Mutating a minibinder against phosphoglycolate phosphatase

The target is phosphoglycolate phosphatase from Gammaproteobacteria.

Target sequence: MDIRAVLFDLDGTLVDTLPDIAWCLNHVLSLHGLRTLQPDEVRGMIGGGVAAMLERAAVGLDAEQRQRLHDDYSSCYHDNLVRRSRVFPGCIGLIERIADKGLPMAVVTNKAHTLAERVVQGLLPAQQFAAVLGHRPGERLKPAPDIALQAAERLGIDPGHCLFVGDTPVDLLTAKAAGMPAAAVGWGYGEWQALLEQRPQFHCQQPLQLLRALRPEQVRHCASQSATPIGSL

Starting binder: MKMSEEEFELFKKHYRKVLEKVRKKLGFKTLEELKKYVLDLDVWEGKDGKYKVEVFLNPPGYPLEISVKVIVEKSEAEIFALFLASR

Co-folded model of the target and the binder:
């Protein structure tokens, strides 16, 4: 398969957003008299959207309590979106290389659409993304394939030639449901073994390693097993 | 597809030239030392119409893998592409 476009998750893939998410979550949990969470606990809750995170963070709330917590968190996060968040090391260079190769890119995230746009505008080379797609009311969240297929359509690239890059099983399940090849990244928030169990076509521990997945299939195939190691030449 | 012996010797000549540019950029004293850290290479034509060889490395003093991009002539890029396809 030749890759003709790259679709990226945002949180835990391009941008380390955990510090701001955790700060806002703990701030509002504390205001509501609820137990605050360690960063590792919050890390495991990211990727499924705000409602899913809050359900895991604060069990036993009735509908009114959940809505108030949700509103307070959303307000807090809106005002503190990019205070502590940083692009993962190597990702700017990766984006620049993909763009130089002439491959279109998109962001595909369960983060609220307007917040996703602000993160991309504030921290990433936004002009390099042909589409930034975050969650909008009434749309299904990942792992439903809808948002990934919408990205492929906007890029004008058949899903089978779109590489979906993500850090959690949600992303890999999305790629499978959309008929897309997937790359799992090891620097984000997901459990590495759980990612490998989804059998992604590619897996990378560092951003520049992804560029190997973007080589034409003939070059990737020939470079795999029986070739003379390049370093020995 | 396979490289002829003549084509492989030409590849090695161009590869040495590329590695010498990488060596100078990264501050290595010898090609032998640099080669210890070379992981892979790629070749591609950029949007600017220029042909590039990208050398991937894991040298000491860098926390992550790095790469160095070297602009090459089209004929050189074709030999690199043939090498990669023939591996």
């Amino acid at each position: 398969m030749d890759i003709r476009a790259v679709l990226f998750d945002l949180d835990g893939t391009l941008v380390d957003t955990l510090p701001d998410i955790a700060w806002c979550l703990n701030h509002v949990l504390s205001l509501h008299g609820l137990r605050t969470l360690q960063p590792d606990e919050v890390r495991g809750m990211i990727g499924g959207g705000v409602a899913a995170m809050l359900e895991r963070a604060a069990v036993g709330l009735d509908a009114e309590q959940r809505q108030r917590l949700h509103d307070d968190y959303s307000s807090c996060y809106h005002d503190n979106l990019v205070r502590r968040s940083r692009v993962f090391p190597g990702c700017i260079g990766l984006i620049e290389r993909i763009a130089d190769k002439g491959l279109p890119m998109a962001v595909v995230t369960n983060k609220a659409h307007t917040l996703a746009e602000r993160v991309v505008q504030g921290l990433l080379p936004a002009q390099q993304f042909a589409a930034v797609l975050g969650h909008r009311p009434g749309e299904r969240l990942k792992p439903a394939p809808d948002i990934a297929l919408q990205a492929a359509e906007r890029l004008g690239i058949d899903p089978g030639h779109c590489l979906f890059v993500g850090d959690t099983p949600v992303d890999l399940l999305t790629a499978k449901a959309a008929g897309m090849p997937a790359a799992a990244v090891g620097w984000g928030y997901g459990e590495w073994q759980a990612l490998l169990e989804q059998r992604p076509q590619f897996h990378c521990q560092q951003p520049l390693q992804l560029l190997r997945a973007l080589r034409p299939e003939q070059v990737r195939h020939c470079a795999s097993q029986s070739a003379t190691p390049i370093g020995s030449l | 597809m396979k490289m002829s012996e003549e084509e492989f010797e030409l590849f090695k000549k161009h590869y040495r030239k590329v590695l010498e540019k990488v060596r100078k950029k990264l501050g290595f004293k010898t090609l032998e030392e640099l080669k210890k850290y070379v992981l892979d290479l790629d070749v591609w034509e950029g949007k600017d119409g220029k042909y590039k060889v990208e050398v991937f490395l894991n040298p000491p003093g860098y926390p992550l893998e790095i790469s160095v991009k070297v602009i090459v002539e089209k004929s050189e890029a074709e030999i690199f592409a043939l090498f990669l396809a023939s591996r």

Nothing here was measured in a lab: every structure and every effect on binding is a computed prediction.

Mutant 1. Q: The binder's S67, on its third strand, hydrogen-bonds to the target's R97. True or false: S67D is predicted to bind better than the starting design.

A: False, it is predicted to do far worse, and the starting design remains the running best. No reliable bound arrangement emerges, so there are no new contacts to inspect. Aspartate might seem a natural partner for arginine, but this spot may suit a small, neutral side chain better than a charged one.

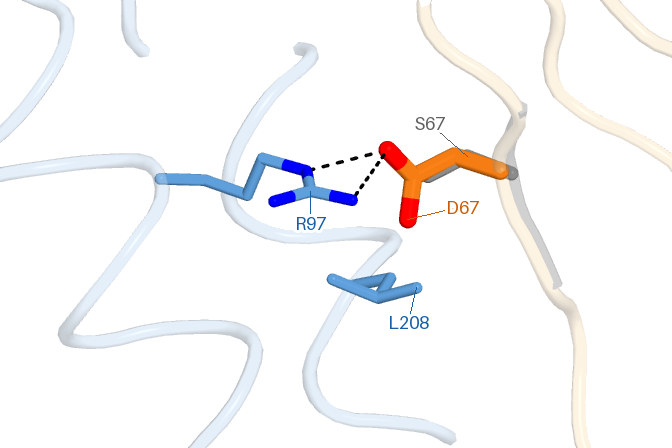
S67D beside the target's R97 and L208, with the old side chain in gray, the new one in orange and target residues in blue. Each close-up shows one of several predicted models, with close polar atoms joined by dashes; only those that persist from model to model count as bonds in the text.

Mutant 2. Q: W44, on the binder's first strand, rests against the target's D100 and K101. Is W44Y predicted to be harmful or helpful to the complex?

A: Helpful, by a wide margin, and this mutant becomes the running best. Y44 keeps that packing and adds a hydrogen bond to D100. Elsewhere, the binder's S67 gains a backbone hydrogen bond to the target's R97, while the binder's E54 stops packing on that arginine. Tyrosine probably suits this charged patch because it offers both a flat ring to lean on and a hydroxyl for the carboxylate.

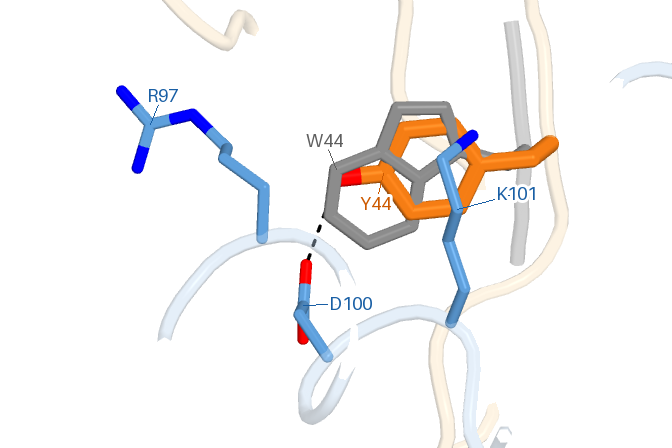
W44Y with the target's R97, D100 and K101.

Mutant 3. Q: D40, also on the binder's first strand, forms salt bridges with the target's R212 and R215. Could D40R cost the binder some of its predicted grip?

A: Yes, the predicted grip loosens drastically, and the mutation is dropped. The mutant finds no convincing placement on the target. Reversing the charge likely replaces attraction to those arginines with repulsion, while also demanding room for a much longer side chain.

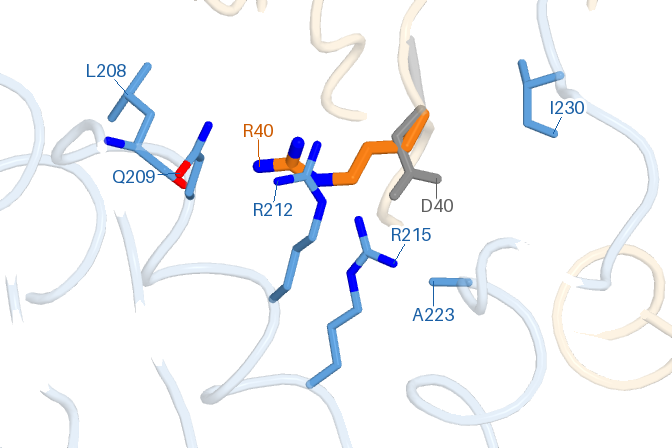
D40R, overlaid on the earlier design's pose, with target residues including R212 and R215.

Mutant 4. Q: S86, in the binder's third helix, only grazes the target's C222. True or false: S86T would outperform the running best in predicted binding.

A: False, the two roughly tie, and serine stays. T86 makes no lasting contact with the target. The position seems too peripheral for an extra methyl group to matter.

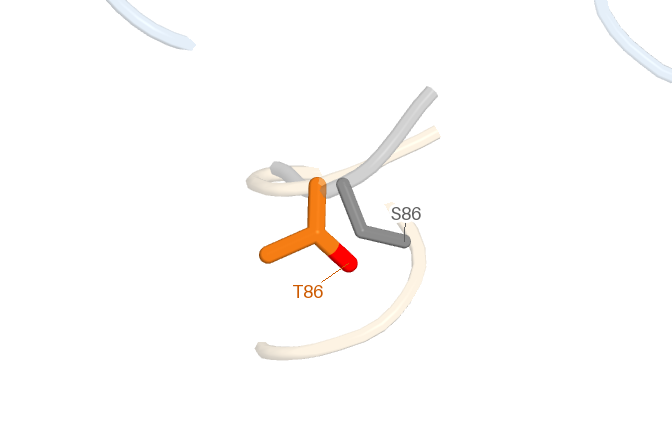
S86T, with no target residue close enough to be drawn.

Mutant 5. Q: The binder's D42, on the first strand, makes a salt bridge with the target's K101 and lies against its R215. Is D42E expected to harm or help the complex?

A: It is expected to harm it badly, so it is not kept. E42 holds on to those contacts and even forms a salt bridge with R215, though the binder's S67 loses its backbone hydrogen bond to the target's R97. The contacts do not readily explain so large a drop. Perhaps the longer side chain nudges the sheet out of its best position.

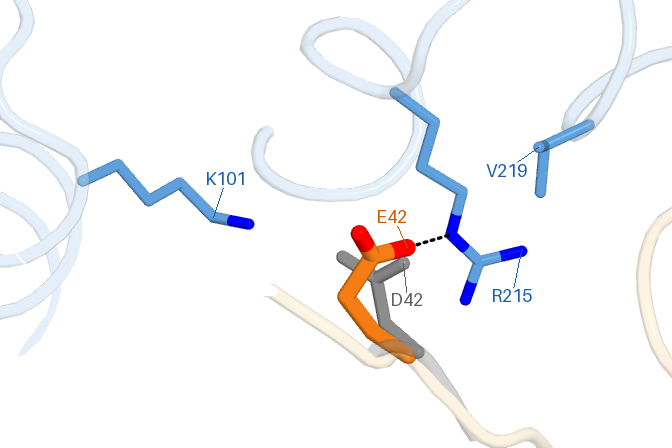
D42E with the target's K101, R215 and V219.

Mutant 6. Q: L64, in a binder loop, packs against the target's P89 and Q206. Could L64Y weaken the binder's modelled hold?

A: Yes, the modelled hold weakens sharply, and leucine is retained. Y64 touches the same target residues, but its binder neighbour E65 loses both its hydrogen bond and its packing with the target's Q209. The bulkier ring may displace the loop without gaining anything in return.

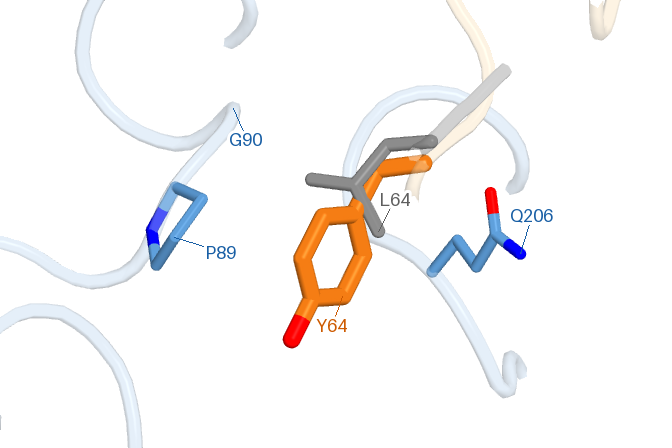
L64Y with the target's P89, G90 and Q206.

Mutant 7. Q: The binder's D42 pairs with the target's K101 and packs against its R215. True or false: D42F is predicted to beat the running best.

A: False, it is predicted to fall far short and is set aside. No trustworthy complex is obtained. Phenylalanine removes the negative charge and puts a large ring between basic side chains. Since glutamate also fares badly with its charge intact, the site probably needs aspartate's short reach as well as its acidity.

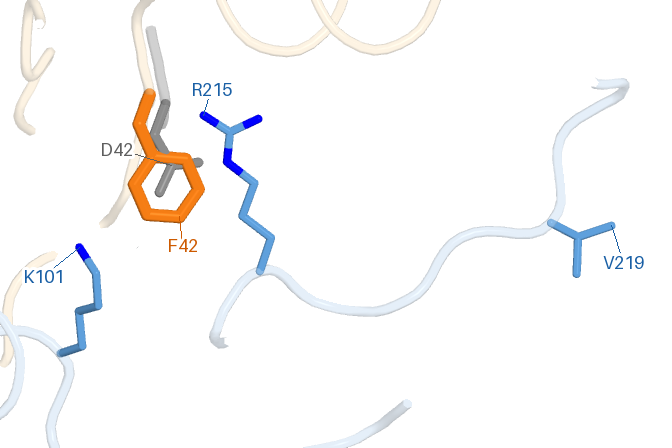
D42F with the target's K101, R215 and V219.

Mutant 8. Q: The binder's loop residue E65 forms a salt bridge with the target's R212, hydrogen-bonds to and packs against its Q209, and makes a backbone hydrogen bond to its Q206. Is E65M harmful or helpful to predicted binding?

A: Helpful, and the mutant takes over as the running best. M65 keeps the backbone bond to Q206 and packs against the target's L208 and Q209. The salt bridge and the hydrogen bond to Q209 are gone, as is the packing of the binder's Y15 on the target's I230. Covering L208 with a flexible, nonpolar side chain is plausibly worth more than polar contacts that must compete with water.

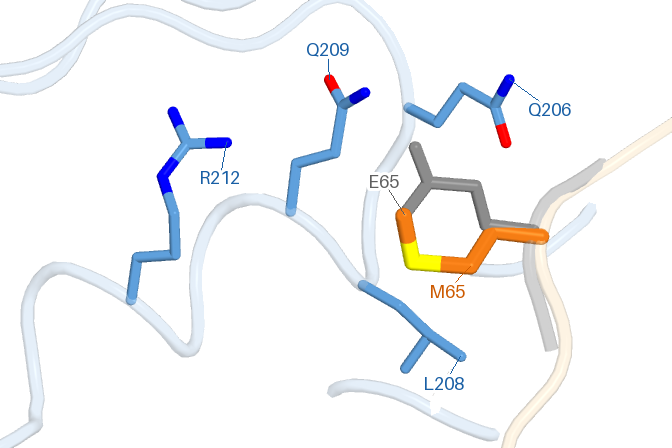
E65M with the target's Q206, L208, Q209 and R212.

Mutant 9. Q: The binder's K69, on the third strand, lies against the target's R97 and forms a salt bridge with its D100. The binder's last residue, R87, hydrogen-bonds to the target's S226 and T228 backbone, and packs on its S226 and I230. Could K69I+R87N loosen the predicted grip?

A: No, the predicted grip tightens, and both mutations join the running best. I69 still packs against R97 but has no salt bridge, while N87 merely brushes the target's C222 and S226. The binder's Y15 regains its contact with the target's I230. Isoleucine favors strands and removes a positive charge beside R97, and the shorter asparagine may leave I230 free for Y15. Neither mutation is tested alone, so the credit cannot be divided.

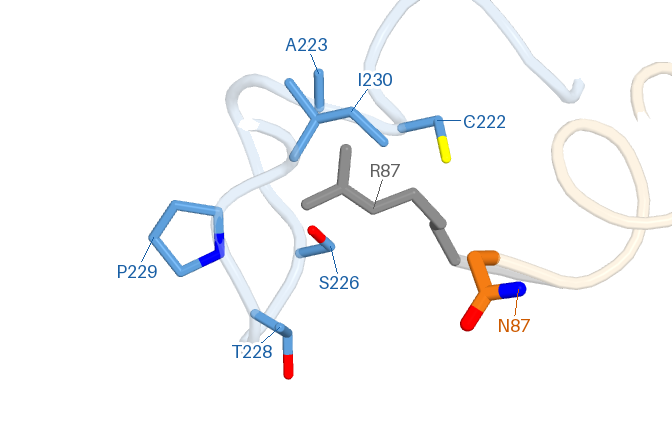
R87N with target residues including C222, S226, T228 and I230.

Mutant 10. Q: K47, in a binder loop, packs on the target's A99 and D100 and shares a backbone-to-backbone hydrogen bond with D100. The binder's S67 now hydrogen-bonds to the target's R97 through both side chain and backbone. True or false: K47N+S67D would bind better than the running best in the prediction.

A: False, it is predicted to underperform, and neither mutation is kept. N47 retains the backbone link and packing with D100, and adds hydrogen bonds to D100 and the A99 backbone. D67 trades serine's hydrogen bonds for a salt bridge with R97 and touches the target's L208. Other contacts shift: the binder's E54 pairs with the target's K101, its F56 meets the target's R212, and its L64 leaves the target's P89 for Q205. Given mutant 1, S67D is the likelier cause, perhaps because it places a charge against a nonpolar leucine.

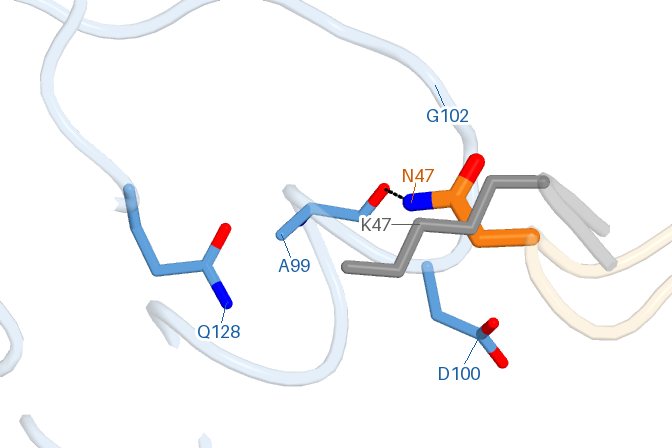
K47N with the target's A99, D100, G102 and Q128.

Mutant 11. Q: K2, in the loop at the start of the binder, has no persistent contact with the target. Is K2E computed to be harmful or helpful?

A: It is computed to be harmful, so lysine stays. E2 makes no lasting contact either, leaving the interface unable to explain the result. An indirect effect on the binder's charge or fold is possible.

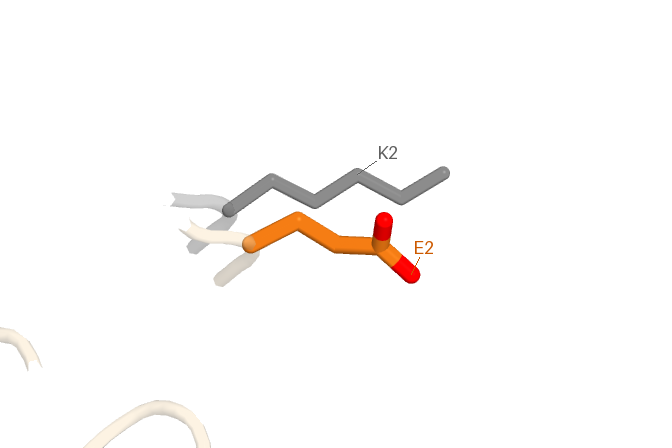
K2E, with no target residue near enough to be shown.

Mutant 12. Q: The binder's loop residue T30 makes no regular contact with the target, while its K47 lies against the target's A99 and D100, bonded to the latter backbone to backbone. Could T30S+K47N cost the binder any predicted grip?

A: No, the predicted grip stays about as before, and the running best is unchanged. S30 remains out of contact. N47 keeps the backbone link and packing with D100 and gains another hydrogen bond to it, but no longer packs on A99. The shared backbone bond may matter more here than the side chain.

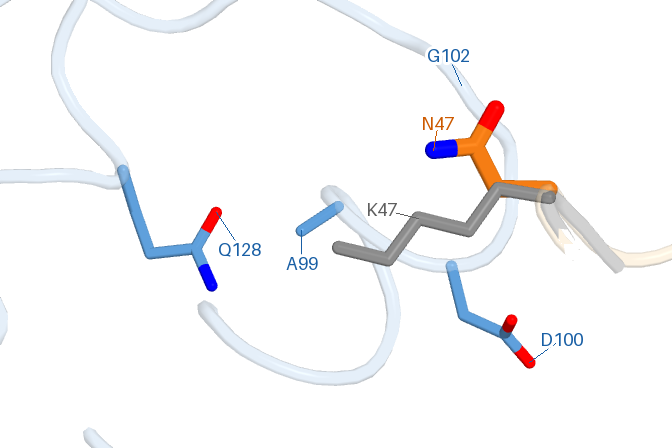
K47N, from T30S+K47N, with the target's A99, D100, G102 and Q128.

Mutant 13. Q: The binder's T30 does not steadily touch the target. True or false: T30S on its own is predicted to outperform the running best.

A: False, they come out about level, and threonine stays. S30 does not engage the target either. This suggests that K47N is also roughly neutral in mutant 12, and points further toward S67D as the burden in mutant 10.

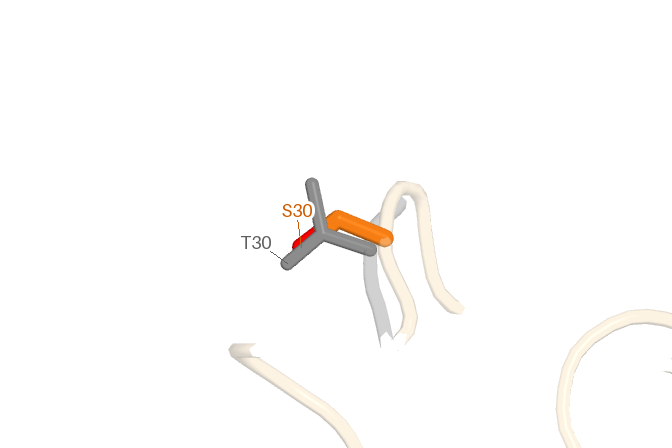
T30S, with no target residue close enough to appear.

Mutant 14. Q: The binder's Y44 hydrogen-bonds to the target's D100 and packs on its D100 and K101, while the binder's I69 leans on the target's R97. Is Y44V+I69V predicted to hurt or help?

A: It is predicted to hurt severely, and both mutations are discarded. The binder no longer settles into a dependable position. Both side chains shrink, with position 44 losing its ring and hydroxyl. Mutant 2 makes that loss the natural suspect, but the effect of I69V cannot be separated from it.

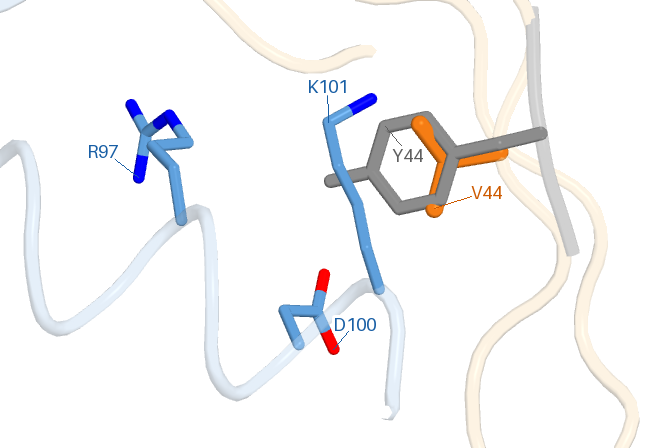
Y44V, overlaid on the earlier design's pose, with the target's R97, D100 and K101.

Mutant 15. Q: G46, on the binder's first strand, lightly brushes the target's D100. Could G46A loosen the computed grip?

A: No, the computed grip is essentially unchanged, and glycine is kept. A46 touches D100 just as lightly, so the added methyl group appears neither to clash nor to contribute.

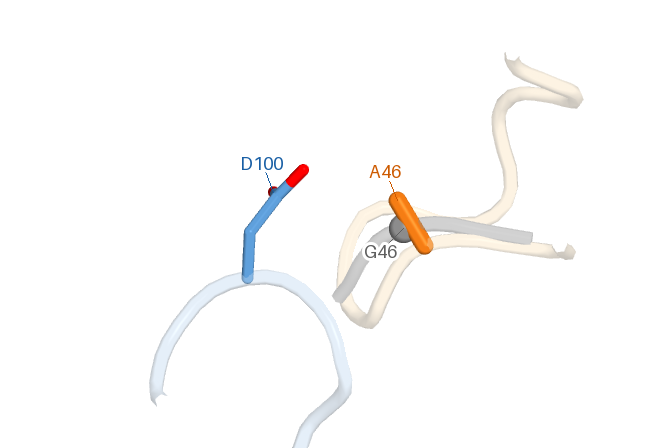
G46A beside the target's D100.

The best design overall is mutant 9, which carries W44Y+E65M+K69I+R87N. It is predicted to bind far better than the start, with a confidently modelled interface.

Final binder: MKMSEEEFELFKKHYRKVLEKVRKKLGFKTLEELKKYVLDLDVYEGKDGKYKVEVFLNPPGYPLMISVIVIVEKSEAEIFALFLASN

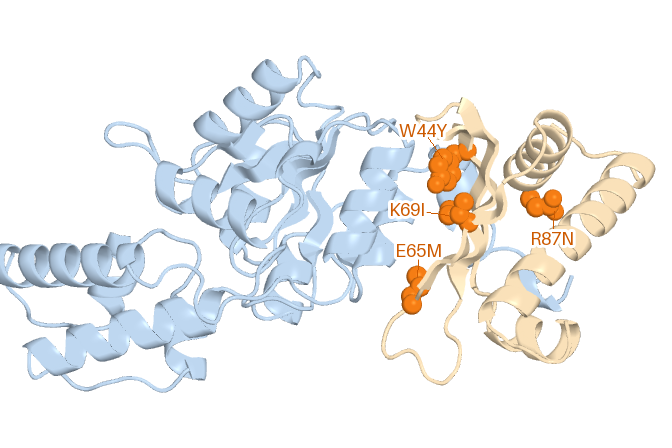
The whole final complex, with the target in pale blue, the binder in pale orange and the side chains that differ from the start as orange spheres.

What does this target want from a binder? The predictions favor short acidic side chains at binder positions 40 and 42, facing the target's K101, R212 and R215. Along the target's R97, D100 and K101, they favor tyrosine at 44 and a small, neutral serine at 67, with the binder's K52 and E54 supplying opposite charges. Isoleucine at 69 is favored together with asparagine at 87. Near the target's P89, Q206 and L208, they favor nonpolar leucine at 64 and methionine at 65. The binder's F11, Y15, L41 and F83 pack on the target's tail around I230 and L233, though none is varied here.

The predictions argue against a positive charge at 40, a longer or aromatic residue at 42, tyrosine at 64, aspartate at 67, shrinking 44 and 69 together, and, for unclear reasons, glutamate at 2. Modest swaps at 30, 46, 47 and 86 make little difference. An extra salt bridge does not guarantee better predicted binding here, and the size and fit of a side chain appear to matter at least as much.